# Side-chain swaps in a nanobody against a glutaredoxin family protein

The target is a glutaredoxin family protein from Candidatus Marinimicrobia.

Target sequence: MIKHYPLLRFYTKENCQLCNVALEIVKRVAKKLKFTLETVDITQSDDLMMKYGIEIPVIEIDGNLEFKNEVNEKDLLRSIKKYSTEYVT

Starting nanobody (numbered sequentially, as is the target): EVQLQASGGGFVQPGGSLRLSCAASGSGFIIDDMGWFRQAPGKEREFVSAIFMGGGSSSYYADSVKGRFTISRDNSKNTVYLQMNSLRAEDTATYYCAPRARDAYGTPRIYWGQGTQVTVSS

Co-folded model of the target and the binder:
């Protein structure tokens, strides 16, 4: 039984093709694992533009940077499970 | 391989203008986005401007350069320009271009060019 569902923070902007591809993968994984999804528009902050601007899509899980530029479903599943308190039997 | 040539820096008086170029070349690469960054001695690197190619092109500027700098692209030359007008002493820095490009396997990466020096001195 899972007692903690991680927070996935998805850094993006409007009109981002790589972000759209990554979001479709996130949506597929959401059908398989429980987590909270928060989207963040980086264009709202010079600090976010410096940090992640040309690296979006960027995925943080429970505040830890996990993916930049792209993601695949296998790696995303593995990463989310790392932050879950699910016990595998 | 992506090859980068950043140029156009120089010595200029306050109120002057410079145009920086960043030319990217190489077979098998698609340039997705381009960023300009700068770093003055003893300071952290800071964001200057970016142009994104997805969907519809969009350009972004740091607050300190809005209205003075313009980023643009020449699609026929795979080159991005930074037009810098009304230059001030605080614009003195090494300027770096950083394209995001996909290689032959579709893997996006950021490539940092060599910097070009901009010196604004009265």
């Amino acid at each position: 039984m899972i007692k903690h569902y991680p927070l996935l923070r998805f850094y993006t902007k409007e009109n981002c093709q790589l972000c759209n591809v990554a979001l479709e993968i996130v949506k597929r994984v959401a059908k398989k694992l429980k987590f909270t999804l928060e989207t963040v528009d980086i264009t709202q902050s010079d600090d976010l533009m410096m940090k992640y601007g040309i690296e979006i899509p960027v995925i943080e899980i429970d505040g830890n940077l996990e993916f930049k530029n792209e993601v695949n479903e296998k790696d995303l599943l593995r990463s989310i499970k790392k932050y879950s308190t699910e016990y595998v039997t | 391989e992506v090859q980068l040539q950043a140029s156009g820096g120089g010595f200029v008086q306050p109120g002057g203008s410079l145009r920086l170029s960043c030319a990217a070349s190489g077979s098998g690469f698609i340039i997705d986005d381009m960023g300009w960054f700068r770093q003055a001695p003893g300071k952290e690197r800071e964001f200057v401007s970016a142009i994104f190619m997805g969907g519809g092109s969009s350009s972004y500027y740091a607050d300190s350069v809005k209205g003075r700098f313009t980023i643009s692209r020449d699609n026929s030359k795979n080159t991005v320009y930074l037009q810098m007008n009304s230059l001030r002493a605080e614009d003195t820095a090494t300027y770096y271009c950083a394209p995001r490009a996909r290689d032959a396997y579709g893997t996006p990466r950021i490539y940092w060019g060599q910097g070009t020096q901009v010196t604004v001195s009265s």

All structures and binding effects here are model predictions, and experiments might show something different.

## The binder's CDR2 and CDR3 loops

The first candidate, R100L in the binder's CDR3, is inferior to the starting design by the score. It trades a long, positively charged side chain that donates hydrogen bonds for a shorter hydrocarbon. Neither design settles into a reliable position on the target, so no particular contact can explain the drop. The starting design remains the current lead.

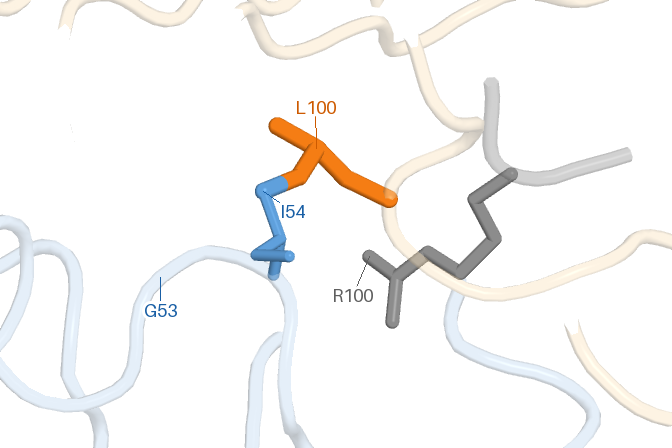
R100L near target G53 and I54, with the old binder laid onto the new pose, the old side chain in gray, the new one in orange and target residues in blue. Here and below, any dashes link polar atoms that lie close in one sampled model; the discussion ignores those that don't recur across predictions.

With G54H in CDR2, predicted affinity falls. Histidine puts a ring where glycine has no side chain and restricts the backbone, which may not suit a glycine-rich loop. That is only an inference, since the placement is uncertain both before and after the swap.

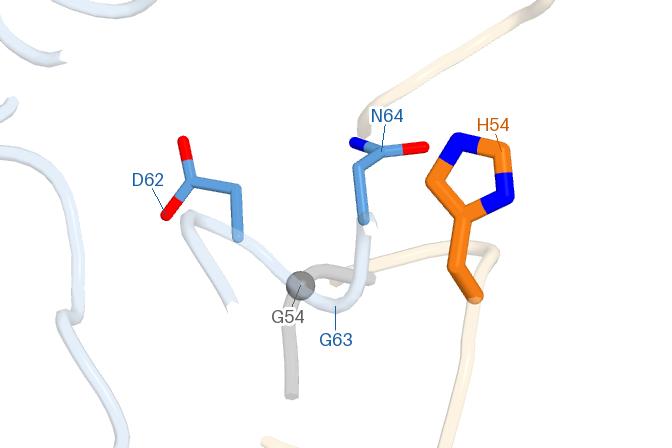
G54H near target D62, G63 and N64, with the old binder laid onto the new pose.

P108A, in CDR3, is computed to be unfavorable. Alanine frees the backbone from proline's ring and offers less nonpolar surface. Either change could matter, but neither version has a trustworthy pose in which to tell them apart.

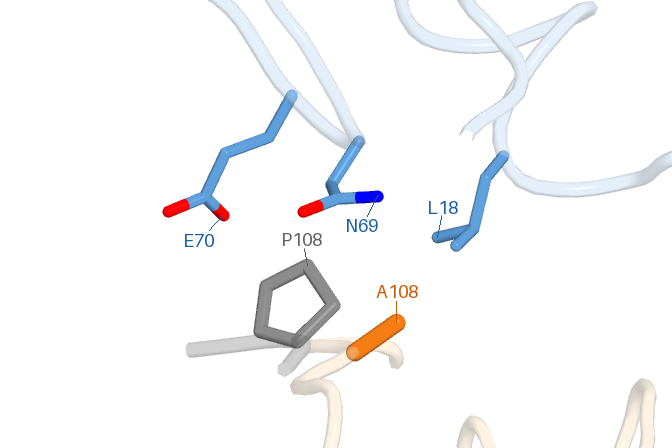
P108A with target L18, N69 and E70.

Back in CDR2, G54A is predicted to be tolerated, scoring about level with the current lead. The glycine version has no dependable contacts, while the alanine just grazes the target's N15. A methyl group seems to fit here without contributing much, and the swap is not carried forward.

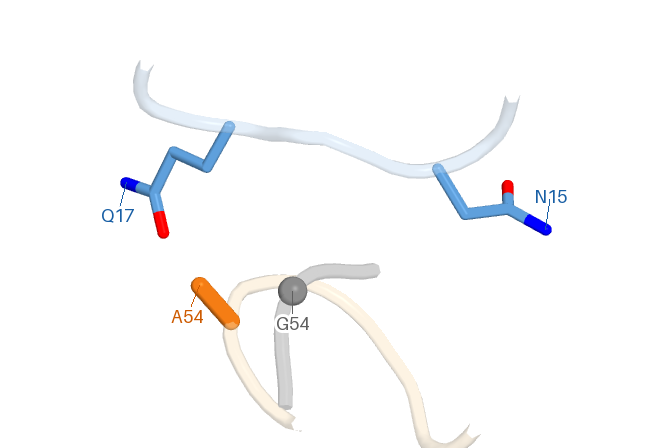
G54A with target N15 and Q17.

The candidate S58W, also in CDR2, is expected to reduce affinity. A small hydroxyl-bearing side chain gives way to a large indole, which generally needs a roomy surface to lie against. The binding position stays unresolved, so the contacts offer no explanation.

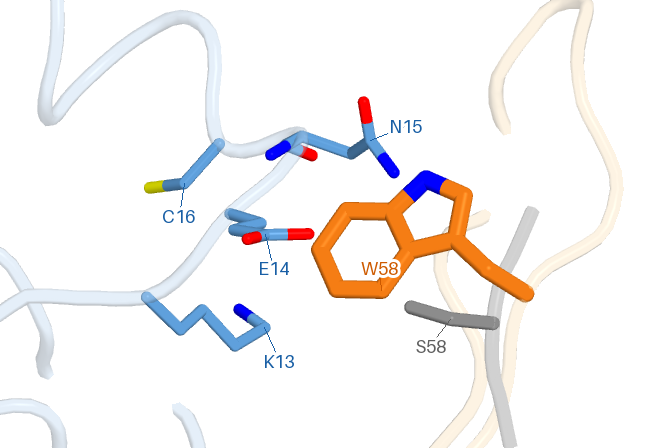
S58W with target K13, E14, N15 and C16.

Predicted affinity falls with F52S in CDR2. Serine removes an aromatic ring and most of the nonpolar surface at this position. Losing that surface is a plausible cause, though neither design docks convincingly enough to show it.

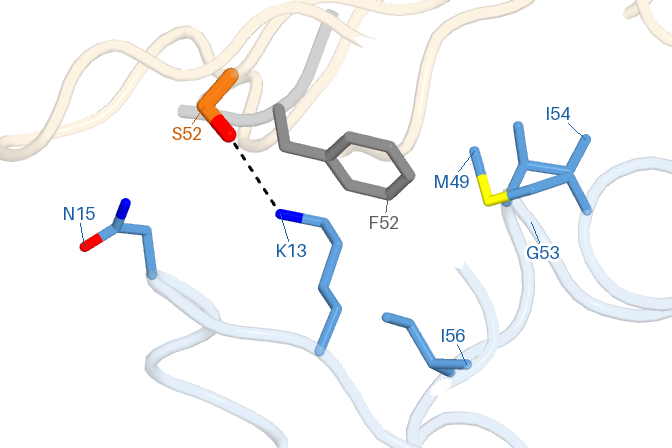
F52S with target K13, N15, M49, G53, I54 and I56.

G54Q is inferior by the score, and again no reliable pose appears on either side of the swap. With histidine and glutamine both unfavorable and alanine neutral, the simplest reading is that binder position 54 prefers a small residue.

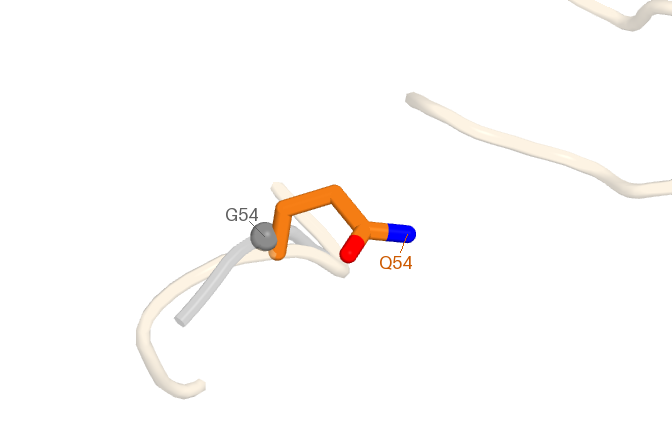
G54Q with the old binder laid onto the new pose and no target residue close enough to be drawn.

## Around the target's I54

I110V, in CDR3, is expected to enhance affinity by a wide margin. The isoleucine version has no well-defined place on the target, whereas the valine version docks with V110 resting against the target's I54, a nonpolar residue in a helix.

Valine keeps isoleucine's branched, hydrophobic shape but is one carbon shorter. The trim may let the two surfaces come together, although without a dependable earlier pose a relieved clash cannot be demonstrated. This candidate becomes the current lead, and V110 is carried forward.

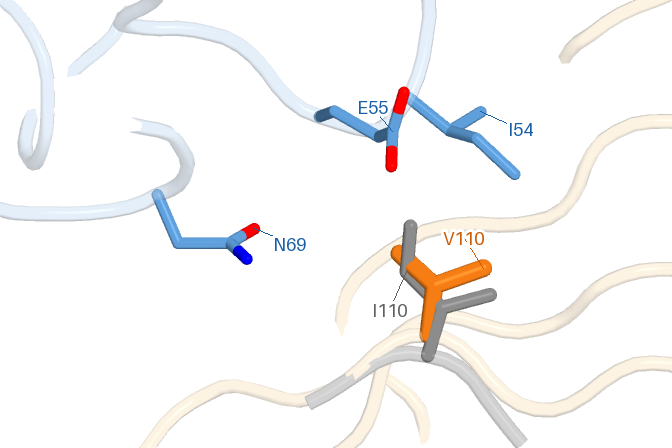
I110V with target I54, E55 and N69.

G35S, in CDR1, is predicted to be severely damaging. In the current lead, G35 lies at the very edge of contact with the target's I54, and with serine the complex no longer has a well-defined arrangement. Glycine's value is probably the room it leaves. Even a small polar side chain could crowd the target's isoleucine or disturb neighboring binder residues.

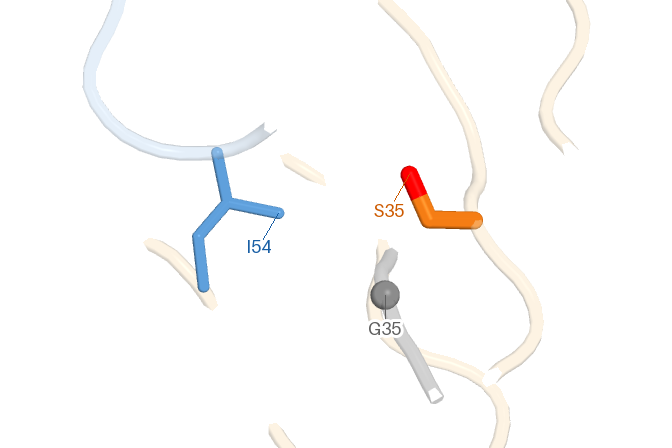
G35S with target I54.

Predicted affinity falls steeply with R100N in CDR3. In the current lead, R100 donates hydrogen bonds to the backbone of the target's I54 and I56, lies against its E55 and also hydrogen-bonds to its N69. With asparagine, the binder loses its reliable placement.

Arginine combines a long stem with a flat, charged tip that can serve several acceptors at once. Asparagine is polar but much shorter and uncharged, and the leucine tried earlier has no side-chain donors. Both results suggest that this spot calls for reach and hydrogen bonding together.

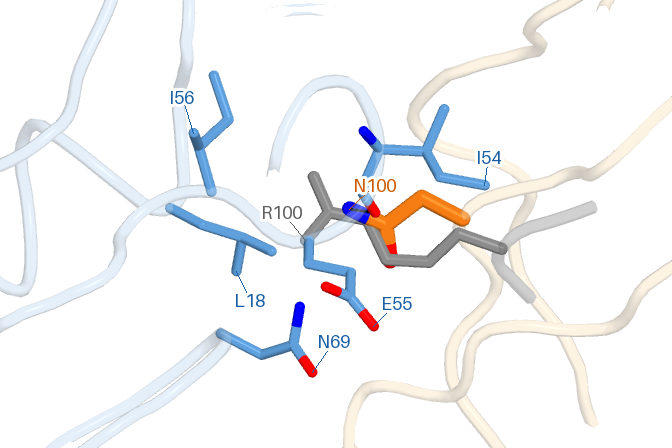
R100N with target L18, I54, E55, I56 and N69.

The CDR2 swap F52Q is computed to be strongly unfavorable. The phenylalanine ring nestles among the target's K13, M49, G53 and I54, while the glutamine version has no convincing pose. Methionine, isoleucine, the exposed backbone at glycine and the hydrocarbon stem of lysine make a natural bed for a flat, nonpolar ring. A flexible amide probably covers it poorly, as would the small serine tried before.

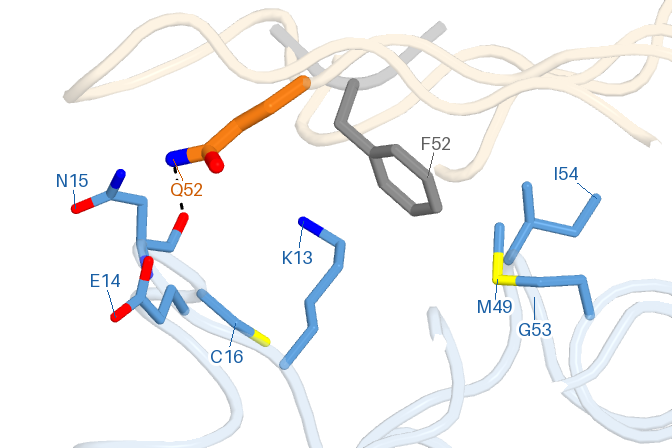
F52Q with target K13, E14, N15, C16, M49, G53 and I54.

D33N, in CDR1, is superior to the current lead by the score. The aspartate makes no consistent contact with the target, but the asparagine hydrogen-bonds to the backbone of the target's I54 and also sits against that residue. The two side chains are nearly the same size, yet asparagine drops the negative charge and adds a hydrogen-bond donor. That would suit a backbone carbonyl beside a nonpolar side chain, and probably accounts for the gain.

The rest of the interface shifts a little. Binder V110 picks up contact with the target's E55, while binder F52 loses its contact with target I54 and binder P108 its contact with target L18. The current lead now carries N33 and V110.

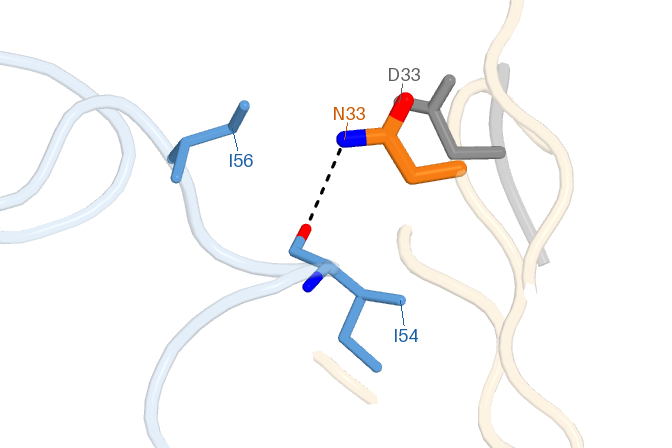
D33N with target I54 and I56.

## The flanking patches at target K13 and N69

F52Y is expected to reduce affinity. In the current lead, the phenylalanine lies against the target's K13, M49 and G53. Tyrosine keeps K13, reaches I56 and forms a hydrogen bond to the backbone of G53, but it no longer packs against M49.

The design still docks, consistent with an aromatic ring suiting this patch. The added hydroxyl may, however, shift the ring away from the methionine, and burying a hydroxyl has a cost of its own. A new hydrogen bond does not necessarily improve an interface, and F52 stays.

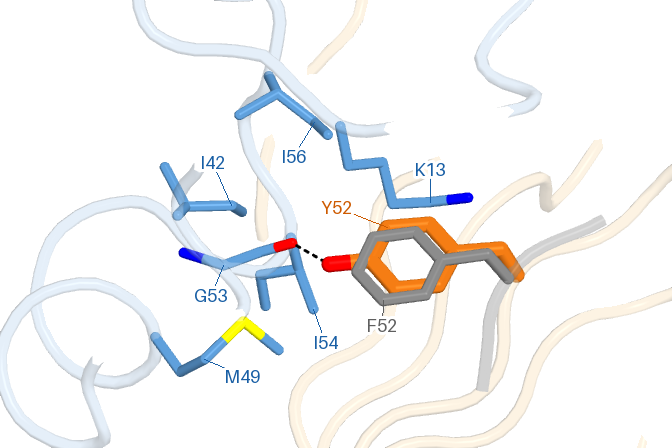
F52Y with target K13, I42, M49, G53, I54 and I56.

The CDR3 swap P108I is predicted to be advantageous. Proline rests against the target's loop residues N69 and E70. Isoleucine keeps that packing and adds a hydrogen bond from its own backbone to N69.

Proline has no backbone NH to donate, so replacing it opens new bonding options. Alanine has that NH too, yet was unfavorable, which suggests that isoleucine's nonpolar bulk also matters. The comparison is imperfect because alanine was tried on the starting design, before a dependable pose existed. I108 joins N33 and V110 in the current lead.

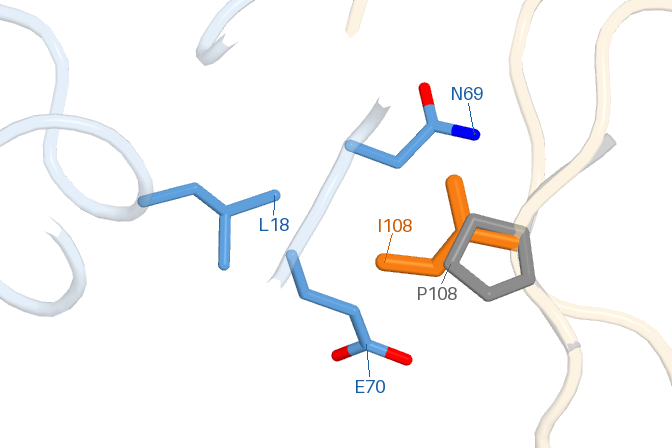
P108I with target L18, N69 and E70.

Next door in CDR3, R109Q leaves predicted affinity essentially unchanged. The arginine has no lasting contact with the target, and the glutamine only brushes its N69. Unlike the arginine at binder position 100, this one appears to contribute little to the interface. The current lead keeps R109.

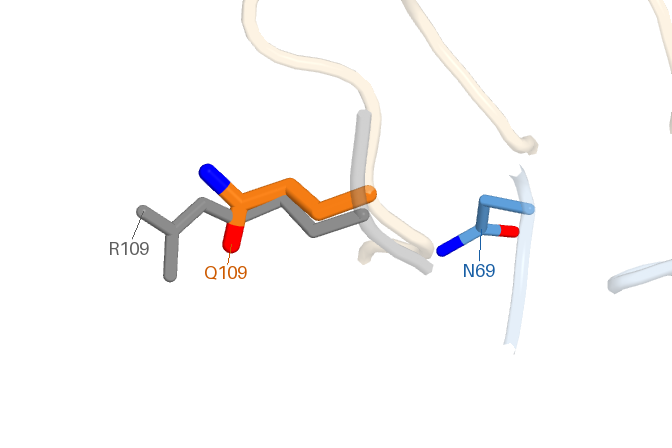
R109Q with target N69.

F52L is computed to be highly unfavorable. The phenylalanine at this stage touches the target's K13, M49, G53 and I56, and with leucine the pose becomes uncertain. Leucine is nonpolar, but it is smaller and branched rather than flat. Taken with serine, glutamine and tyrosine, this suggests that the patch needs a broad aromatic face without a polar tip, and that hydrophobicity alone is not enough.

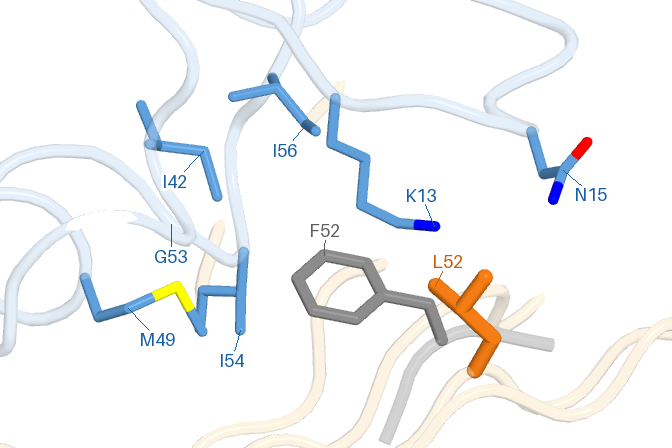
F52L with target K13, N15, I42, M49, G53, I54 and I56, the variant laid onto the earlier design's pose.

## The whole interface

The best design overall carries I110V, D33N and P108I. It is far superior to the starting design by the score, and its interface is predicted with confidence.

Final nanobody: EVQLQASGGGFVQPGGSLRLSCAASGSGFIIDNMGWFRQAPGKEREFVSAIFMGGGSSSYYADSVKGRFTISRDNSKNTVYLQMNSLRAEDTATYYCAPRARDAYGTIRVYWGQGTQVTVSS

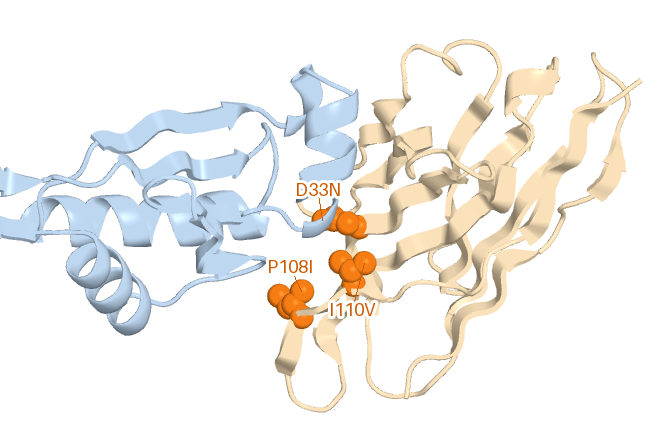
The whole final complex, with the target in pale blue, the binder in pale orange and the side chains that differ from the start as orange spheres.

The predictions favor a binder that surrounds the target's I54 with compact residues and supplies hydrogen-bond donors to the backbone from I54 to I56. Binder V110 provides a short hydrophobic side chain against I54 and E55, N33 provides a neutral amide, and G35 leaves room. R100 supplies a long donor that in the final model bonds to the backbone of target I54, E55 and I56, as well as to target N69.

On one flank, the models favor phenylalanine at binder position 52, spread across the target's K13, M49, G53 and I56. Binder S58 hydrogen-bonds to the same lysine, which may be why a small polar residue suits that position. On the other flank, they favor isoleucine at binder position 108, packing against the target's N69 and E70 while its backbone bonds to N69. Binder R102 adds a salt bridge to target E70.

The nanobody's framework also carries part of the modelled interface. Its F37, R45 and F47 gather around the target's M50, with F37 also reaching target I54 and F47 reaching target D46 and M49. Binder Y60 covers target K13, T43 and M49. Binder D63 makes a backbone hydrogen bond to target D46, though it brings like charges close together. These framework positions and R102 were never swapped, so their preferences are untested.

The predictions argue against serine at binder position 35, shorter side chains at 100, tryptophan at 58, alanine at 108 and anything larger than alanine among the residues tried at 54. At position 52, they disfavor polar side chains, a nonaromatic hydrophobe and even a hydroxyl on the ring. Overall, they favor a close fit of nonpolar surfaces, with donors placed to meet the target's exposed backbone.